# Mutating a minibinder against the chaperone IbpA

The target is IbpA, an HSP20 family molecular chaperone from Anaerolineae: MDEFEKREQSRGTIKVTAQIVNLKLRYTPHAWHPATDLFETADEYLIKVEIAGLNEEDITVCIEGNSVLVSGERPLVNPDGAFHRLEIPYGEFNTMVDVPNDIDHKNIQAIYKNGFLEIRLPKILPVNIKVK

The starting design is a 74-residue minibinder: MTLREQLVAAVKSGKATEADIRALVEAIGREVKSPGREVMLALKELDTDPNAVLLRAAGKEVMKKNMQPVKVKQ

This is the structural model for those sequences.
Amino acid sequence: MDEFEKREQSRGTIKVTAQIVNLKLRYTPHAWHPATDLFETADEYLIKVEIAGLNEEDITVCIEGNSVLVSGERPLVNPDGAFHRLEIPYGEFNTMVDVPNDIDHKNIQAIYKNGFLEIRLPKILPVNIKVK
Amino acid sequence: MTLREQLVAAVKSGKATEADIRALVEAIGREVKSPGREVMLALKELDTDPNAVLLRAAGKEVMKKNMQPVKVKQ
């Protein structure tokens, strides 16, 4: 370890704490948010998310009540070169959709194909209670 | 103030400890109808705040505990 690094390490607890706060400020990644539609028919909701360049195992879909969370990470593979234009978002992504009515959690389907994630969410149909 | 508002304010203050954040997240888990949603809304409100890293681990625990996974197929 060179003398410069030893001096930095020996400057005390207060400076180390301030450096940790500064590192958090520099390295807090912003998740990007893929374009997302919510569509409704009589029988179901359809969520369609535009997220190209992944495999289905890179995408997490989770549900709580009427909220659907889609998350994952699109990695920037390590290119040996220089970007002249960098507009495609990379890194962690998420989008969350609240559906307006209750859904049947047991029959939800999520399919990833052609760069689109489609989530079909059947509505809960009323159950008639018959009195014998 | 709602618990989500308290959580956001605590994170933004820069003075809350990880234990303080975890206690608020645990209170959300006990008291609100959709704890995963509430934590995600807090993270969204804190999207550009560098202190949001303090919420990340506790938030993931609440989301994992409360949100049902759906298998993605090809």

The site consists mostly of the target's strands. The binder's third helix lies across target Leu69 and Met96, near the acidic Glu64 and Asp98, and the following loop reaches target His30. The binder's tail pairs its backbone with target Val61, Ile63, Ala110 and Tyr112.

All structures and outcomes here are computed predictions, and nothing has been measured in a lab. Each variant is made from the running best, initially the starting design, and compared with it.

## Thr48Val

Problem: Binder Thr48 sits in the loop after helix 3. What does valine do there?

Solution: Predicted binding is much weaker, and the mutation is dropped. Threonine only grazes target His30, yet the variant cannot be placed reliably on the target. Valine replaces a hydroxyl with a methyl, so the hydroxyl may help shape the loop.

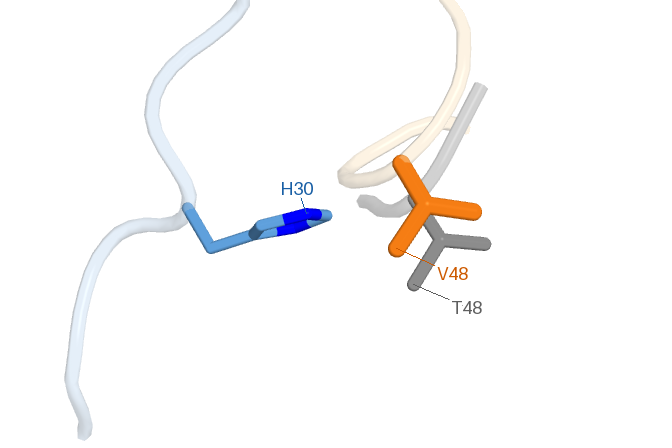
Thr48Val overlaid on the earlier design's pose near target His30, with the old side chain gray, the new one orange and the target blue. These views use one predicted model apiece and draw its polar contacts as dashes; the text goes by what most predictions agree on, which may be fewer bonds.

## Asp47Ser

Problem: How does the same loop respond when binder Asp47 becomes a small, neutral serine?

Solution: Predicted binding is about the same, so Asp47 stays. Both residues hydrogen-bond to target His30 through their backbone, a contact that needs no charged side chain.

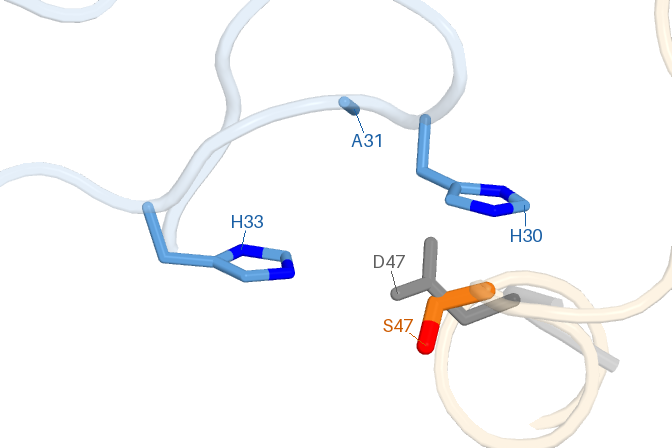
Asp47Ser with target His30, Ala31 and His33.

## Asp49Ile

Problem: What happens if hydrophobic isoleucine replaces the binder's loop residue Asp49?

Solution: The variant is discarded, with far weaker predicted binding. Aspartate has no steady target contact, and isoleucine merely brushes target His30. The contacts do not explain the loss, though a branched, nonpolar residue may disturb the loop.

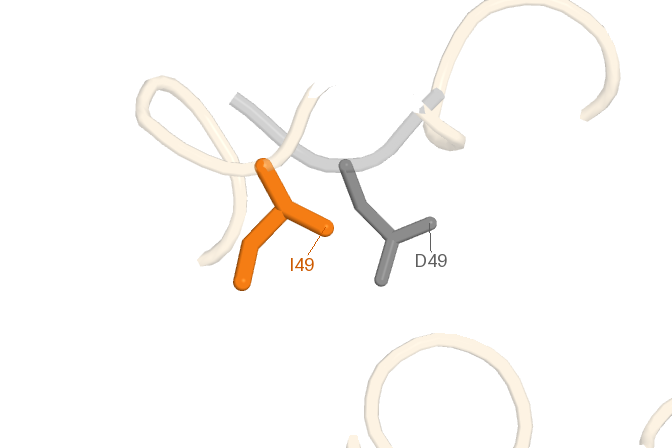
Asp49Ile, with no target residue close enough to draw.

## Arg37Tyr

Problem: On helix 3, what comes of trading binder Arg37 for an aromatic tyrosine?

Solution: Predicted binding weakens, and arginine remains. Arg37 lies against target Ser67, Met96 and Asp98, forming a salt bridge with the last. Tyrosine keeps that packing, adds target Val97 and hydrogen-bonds to the Asp98 backbone. These additions, even with new contacts from binder Ser34 and Lys44, apparently cannot replace the charge pair.

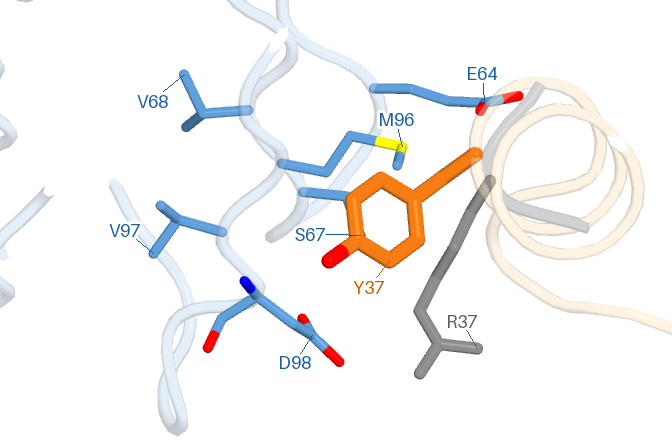
Arg37Tyr with target Glu64, Ser67, Met96, Val97 and Asp98.

## Asp49Gln

Problem: How does a polar replacement, glutamine, fare at binder Asp49?

Solution: It gives weaker predicted binding and is set aside. Neither residue contacts the target steadily. Since isoleucine and glutamine both lose, aspartate's charge or short shape may support the loop, with a polar substitute doing less harm.

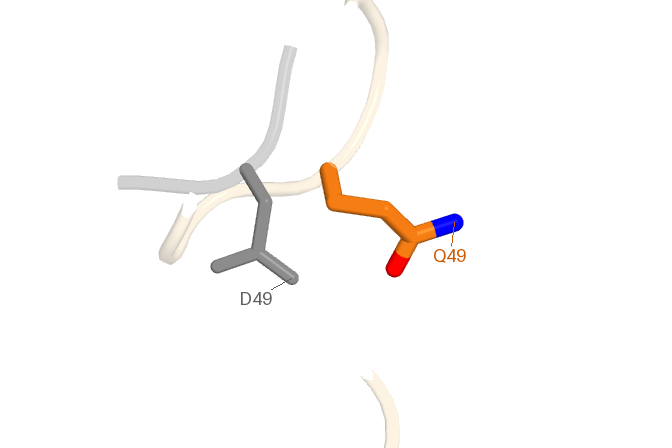
Asp49Gln, with no target residue near enough to show.

## Gln68Leu

Problem: In the binder's tail, what is the effect of changing Gln68 to leucine?

Solution: Predicted binding is essentially unchanged, and Gln68 is retained. The backbone hydrogen bond to target Ile63 survives, suggesting that the main chain does the work at this stage.

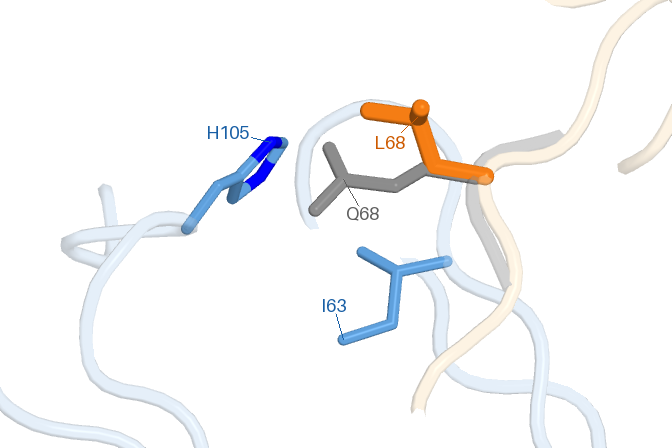
Gln68Leu with target Ile63 and His105.

## Lys71Leu

Problem: Farther along the tail, what if leucine removes the charge of binder Lys71?

Solution: Predicted binding holds level, and the running best stays as it is. Either side chain only skims target Ala110. Binder Arg56 gains a contact with target Pro29, without evident benefit.

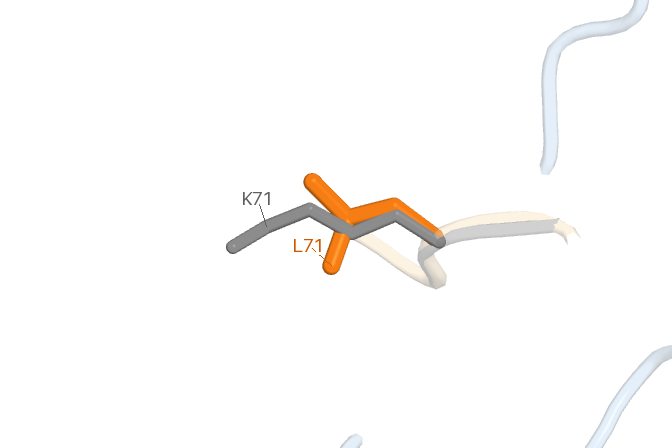
Lys71Leu, with no target residue within drawing range.

## Asn66Gly

Problem: Binder Asn66 ends helix 4. What follows when glycine takes its place?

Solution: Weaker predicted binding follows, so Asn66 stays. Both residues have only marginal contact with target Glu64, and binder Gln68 even gains a hydrogen bond to target His105. The cost may lie in glycine's flexibility, which could loosen the helix where it leads into the tail.

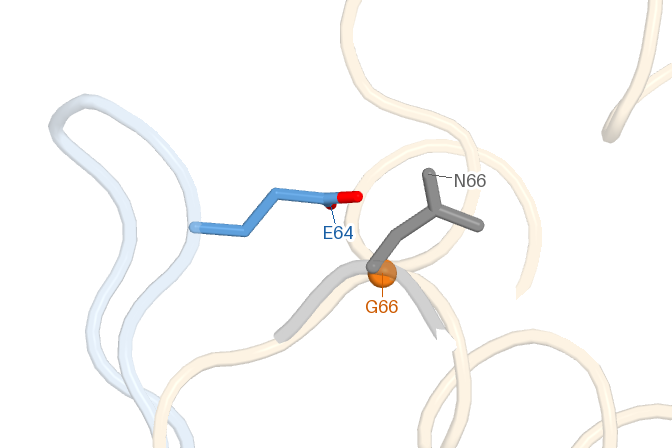
Asn66Gly beside target Glu64.

## Ser34Arg

Problem: Binder Ser34 lies in the loop just before helix 3. How does arginine compare?

Solution: Predicted binding is stronger, and this variant becomes the running best. Serine simply rests against target Glu64. Arginine keeps that contact, hydrogen-bonds to target Asn66 and Ser67, and forms a salt bridge with target Asp98. Its length and positive charge seem to suit this acidic patch.

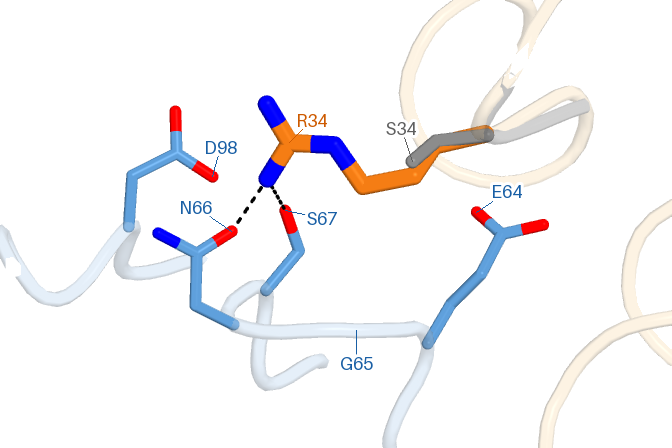
Ser34Arg with target Glu64, Asn66, Ser67 and Asp98.

## Met63Phe

Problem: On helix 4, what does a rigid phenylalanine do in place of the binder's flexible Met63?

Solution: It strengthens predicted binding and joins Arg34 in the running best. Methionine hardly reaches target Leu69, whereas the ring packs against it, a plausible hydrophobic gain.

Other contacts shift too. Binder Leu43 meets target Met96, binder Asp47 hydrogen-bonds to target His33, and binder Arg56 meets target Ala31. Binder Arg34 loses its new hydrogen bonds and salt bridge, so the benefit may reflect a broader resettling of the interface.

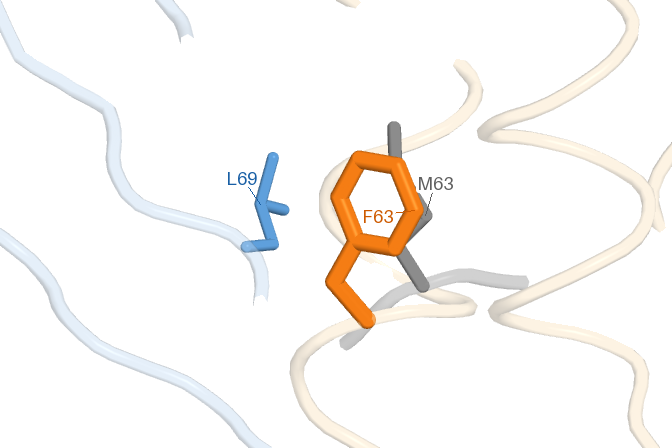
Met63Phe beside target Leu69.

## Gln74Tyr

Problem: What changes when tyrosine replaces Gln74 at the binder's C-terminus?

Solution: Predicted binding stays much the same, and the mutation is not kept. Glutamine lightly touches target Glu56 and Tyr112, and tyrosine adds an equally faint contact with target Ile111. Binder Val53 also meets target Pro29, but the ring itself seems to find no snug place.

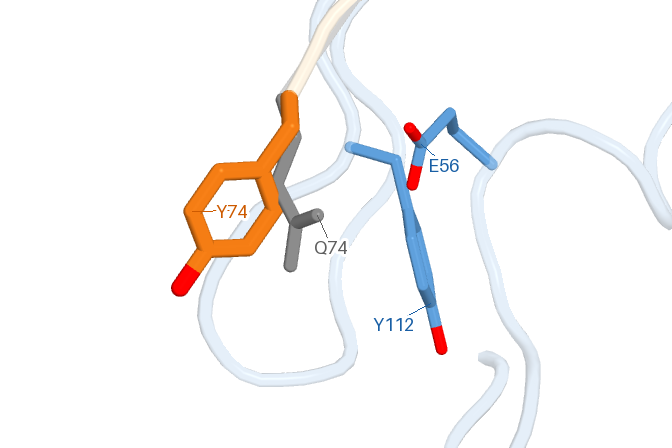
Gln74Tyr with target Glu56 and Tyr112.

## Met40Ile

Problem: Binder Met40 faces the target from helix 3. How does isoleucine, also hydrophobic, perform?

Solution: Predicted binding is weaker, so methionine stays. In the running best, Met40 touches target Ser67 and Met96, while isoleucine retains only Met96. The shorter, branched side chain probably cannot span both.

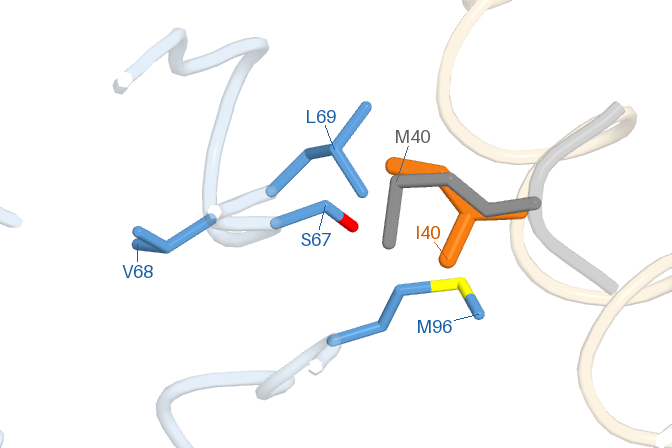
Met40Ile with target Ser67, Val68, Leu69 and Met96.

## Val70Tyr

Problem: What results from enlarging the binder's tail residue Val70 to tyrosine?

Solution: There is no clear change in predicted binding, and Val70 remains. Tyrosine preserves the backbone bond to target Val61 and the packing against target Ile63 and Ile108. It gives up packing on Val61 but hydrogen-bonds to target His105. Meanwhile binder Gln68 loses its bond to the His105 backbone, and binder Val72 gains target Ile59 and Tyr112. The gains and losses appear to cancel.

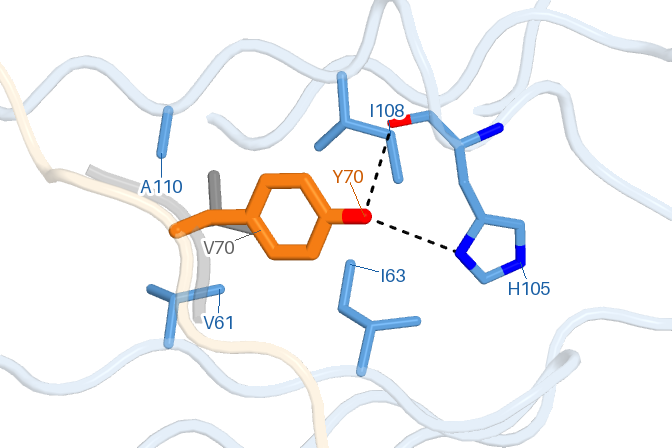
Val70Tyr with target Val61, Ile63, His105 and Ile108.

## Leu43Met

Problem: On helix 3, what if binder Leu43 becomes an unbranched methionine?

Solution: The variant shows stronger predicted binding, and Met43 is carried forward with Arg34 and Phe63. Both leucine and methionine lie against target Met96, so no new contact explains the gain. The more flexible chain may simply fit that surface better.

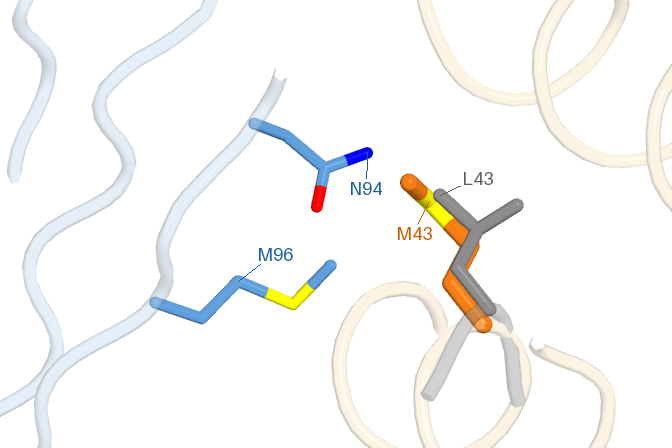
Leu43Met with target Asn94 and Met96.

## Pro35Arg

Problem: Binder Pro35 begins helix 3, near target Glu64. What does an arginine bring here?

Solution: Predicted binding becomes far weaker, and proline is kept. Pro35 has only a glancing contact with Glu64, but with arginine no dependable binding position emerges. Proline may set the start of the helix, where the backbones of binder Gly36 and Arg37 bond to that glutamate.

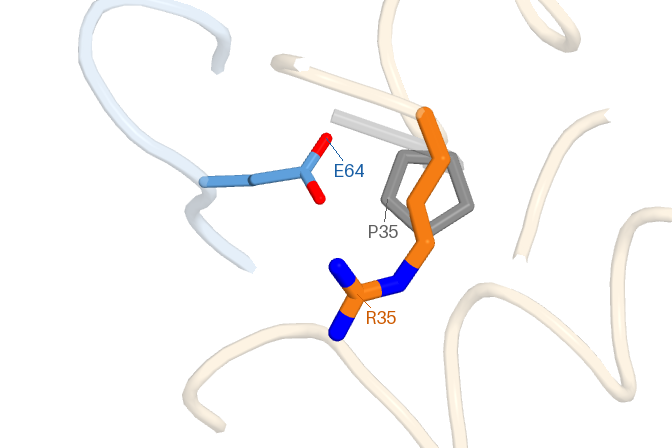
Pro35Arg near target Glu64.

## Lys44Phe

Problem: How does the design respond to phenylalanine at binder Lys44, on helix 3?

Solution: With much weaker predicted binding, the variant is rejected. Lysine rests on target Met96, and the ring adds target His33 and Thr95. Although binder Arg37 gains packing, binder Met40 shifts from target Ser67 to Leu69, binder Met43 loses Met96, and binder Arg56 stops packing against target Glu92. The bulky ring may displace its neighbours, and the lost charge could also matter.

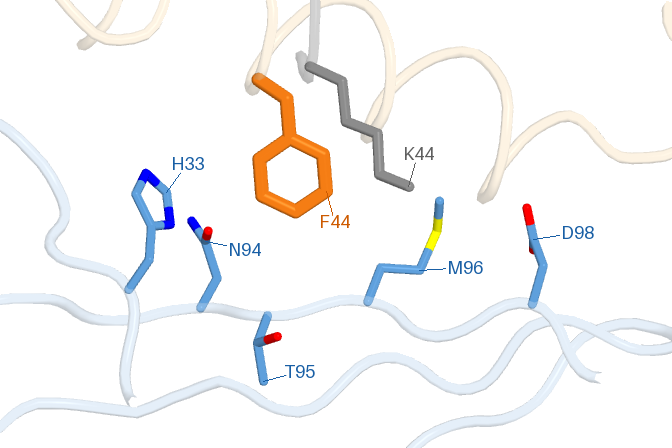
Lys44Phe with target His33, Thr95, Met96 and Asp98.

## Arg56Glu

Problem: What is the effect of reversing the charge of binder Arg56, on helix 4?

Solution: Predicted binding weakens sharply, so Arg56 stays. In the running best it hydrogen-bonds to the backbones of target Thr28 and Pro29, lies against target His30 and Ala31, and forms a salt bridge with target Glu92. Glutamate manages only a faint touch on Pro29, and binder Met43 also loses target Met96. A carboxylate cannot donate those hydrogen bonds and is probably repelled by Glu92.

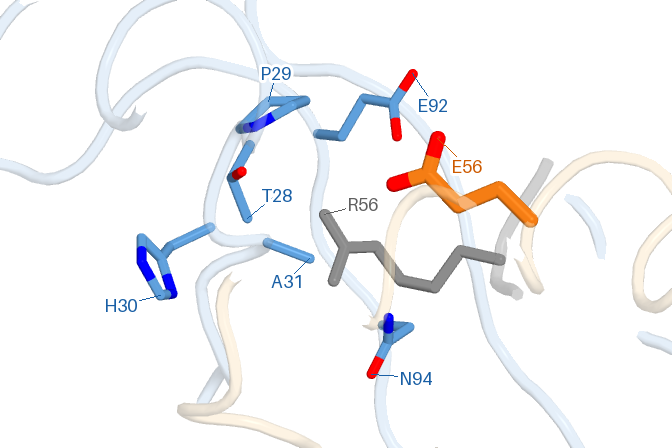
Arg56Glu with target Thr28, Pro29, His30, Ala31 and Glu92.

## Asp47Glu

Problem: Glutamate keeps the charge of the binder's loop residue Asp47 but adds a carbon. How does it fare?

Solution: Predicted binding is weaker, and aspartate is retained. The backbone bond to target His30 persists, but the hydrogen bond and packing with target His33 disappear. New contacts from binder Val53 to target Pro29 and binder Lys60 to target Glu92 do not make up for this. Serine's neutral result, from before the His33 bond appears, suggests that shortness may matter more than charge.

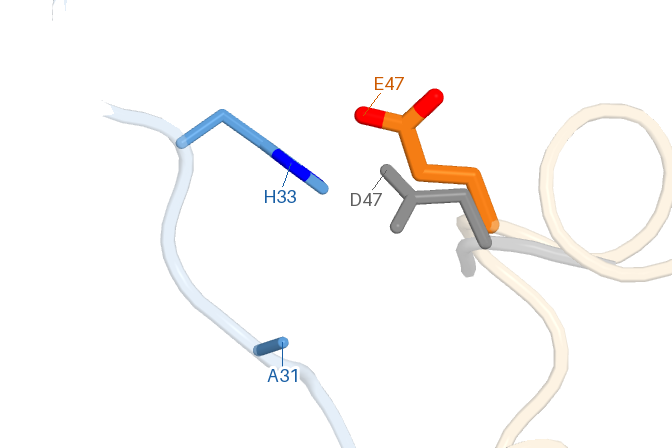
Asp47Glu with target Ala31 and His33.

## Ser34Arg, Met63Phe and Leu43Met together

The overall best design carries these three mutations, and its predicted binding is far stronger than at the start, with a confidently modelled interface.

Its sequence is: MTLREQLVAAVKSGKATEADIRALVEAIGREVKRPGREVMLAMKELDTDPNAVLLRAAGKEVFKKNMQPVKVKQ

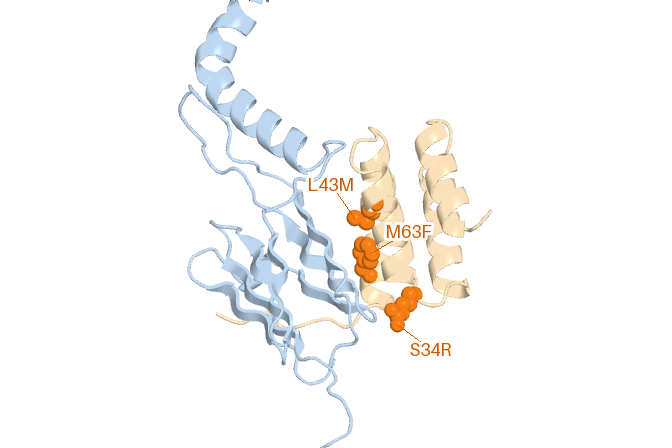
The whole final complex, with the target pale blue, the binder pale orange and the side chains changed from the start as orange spheres.

## What this target wants from a binder

The predictions favor well-fitted hydrophobic side chains over the target's strands: flexible methionines at binder positions 40 and 43 against target Met96, and phenylalanine at binder position 63 against target Leu69. Binder Lys44 also rests on Met96.

Around that patch, they favor arginines facing acidic residues. Binder Arg37 pairs with target Asp98, binder Arg56 links target Glu92 to the nearby loop, and binder Arg34 lies against target Glu64. A short side chain at binder position 47 suits the space by target His30 and His33.

The binder's tail holds through backbone hydrogen bonds at Gln68, Val70 and Lys73, with Val70 and Val72 supplying nonpolar packing. It tolerates the mutations tried there without gaining from them.

The predictions disfavor aromatic rings at binder positions 37 and 44, isoleucine at 40, and glutamate at 47 or 56. They also favor keeping binder Pro35, Thr48, Asp49 and Asn66, which make little or no target contact but may hold the interface in shape.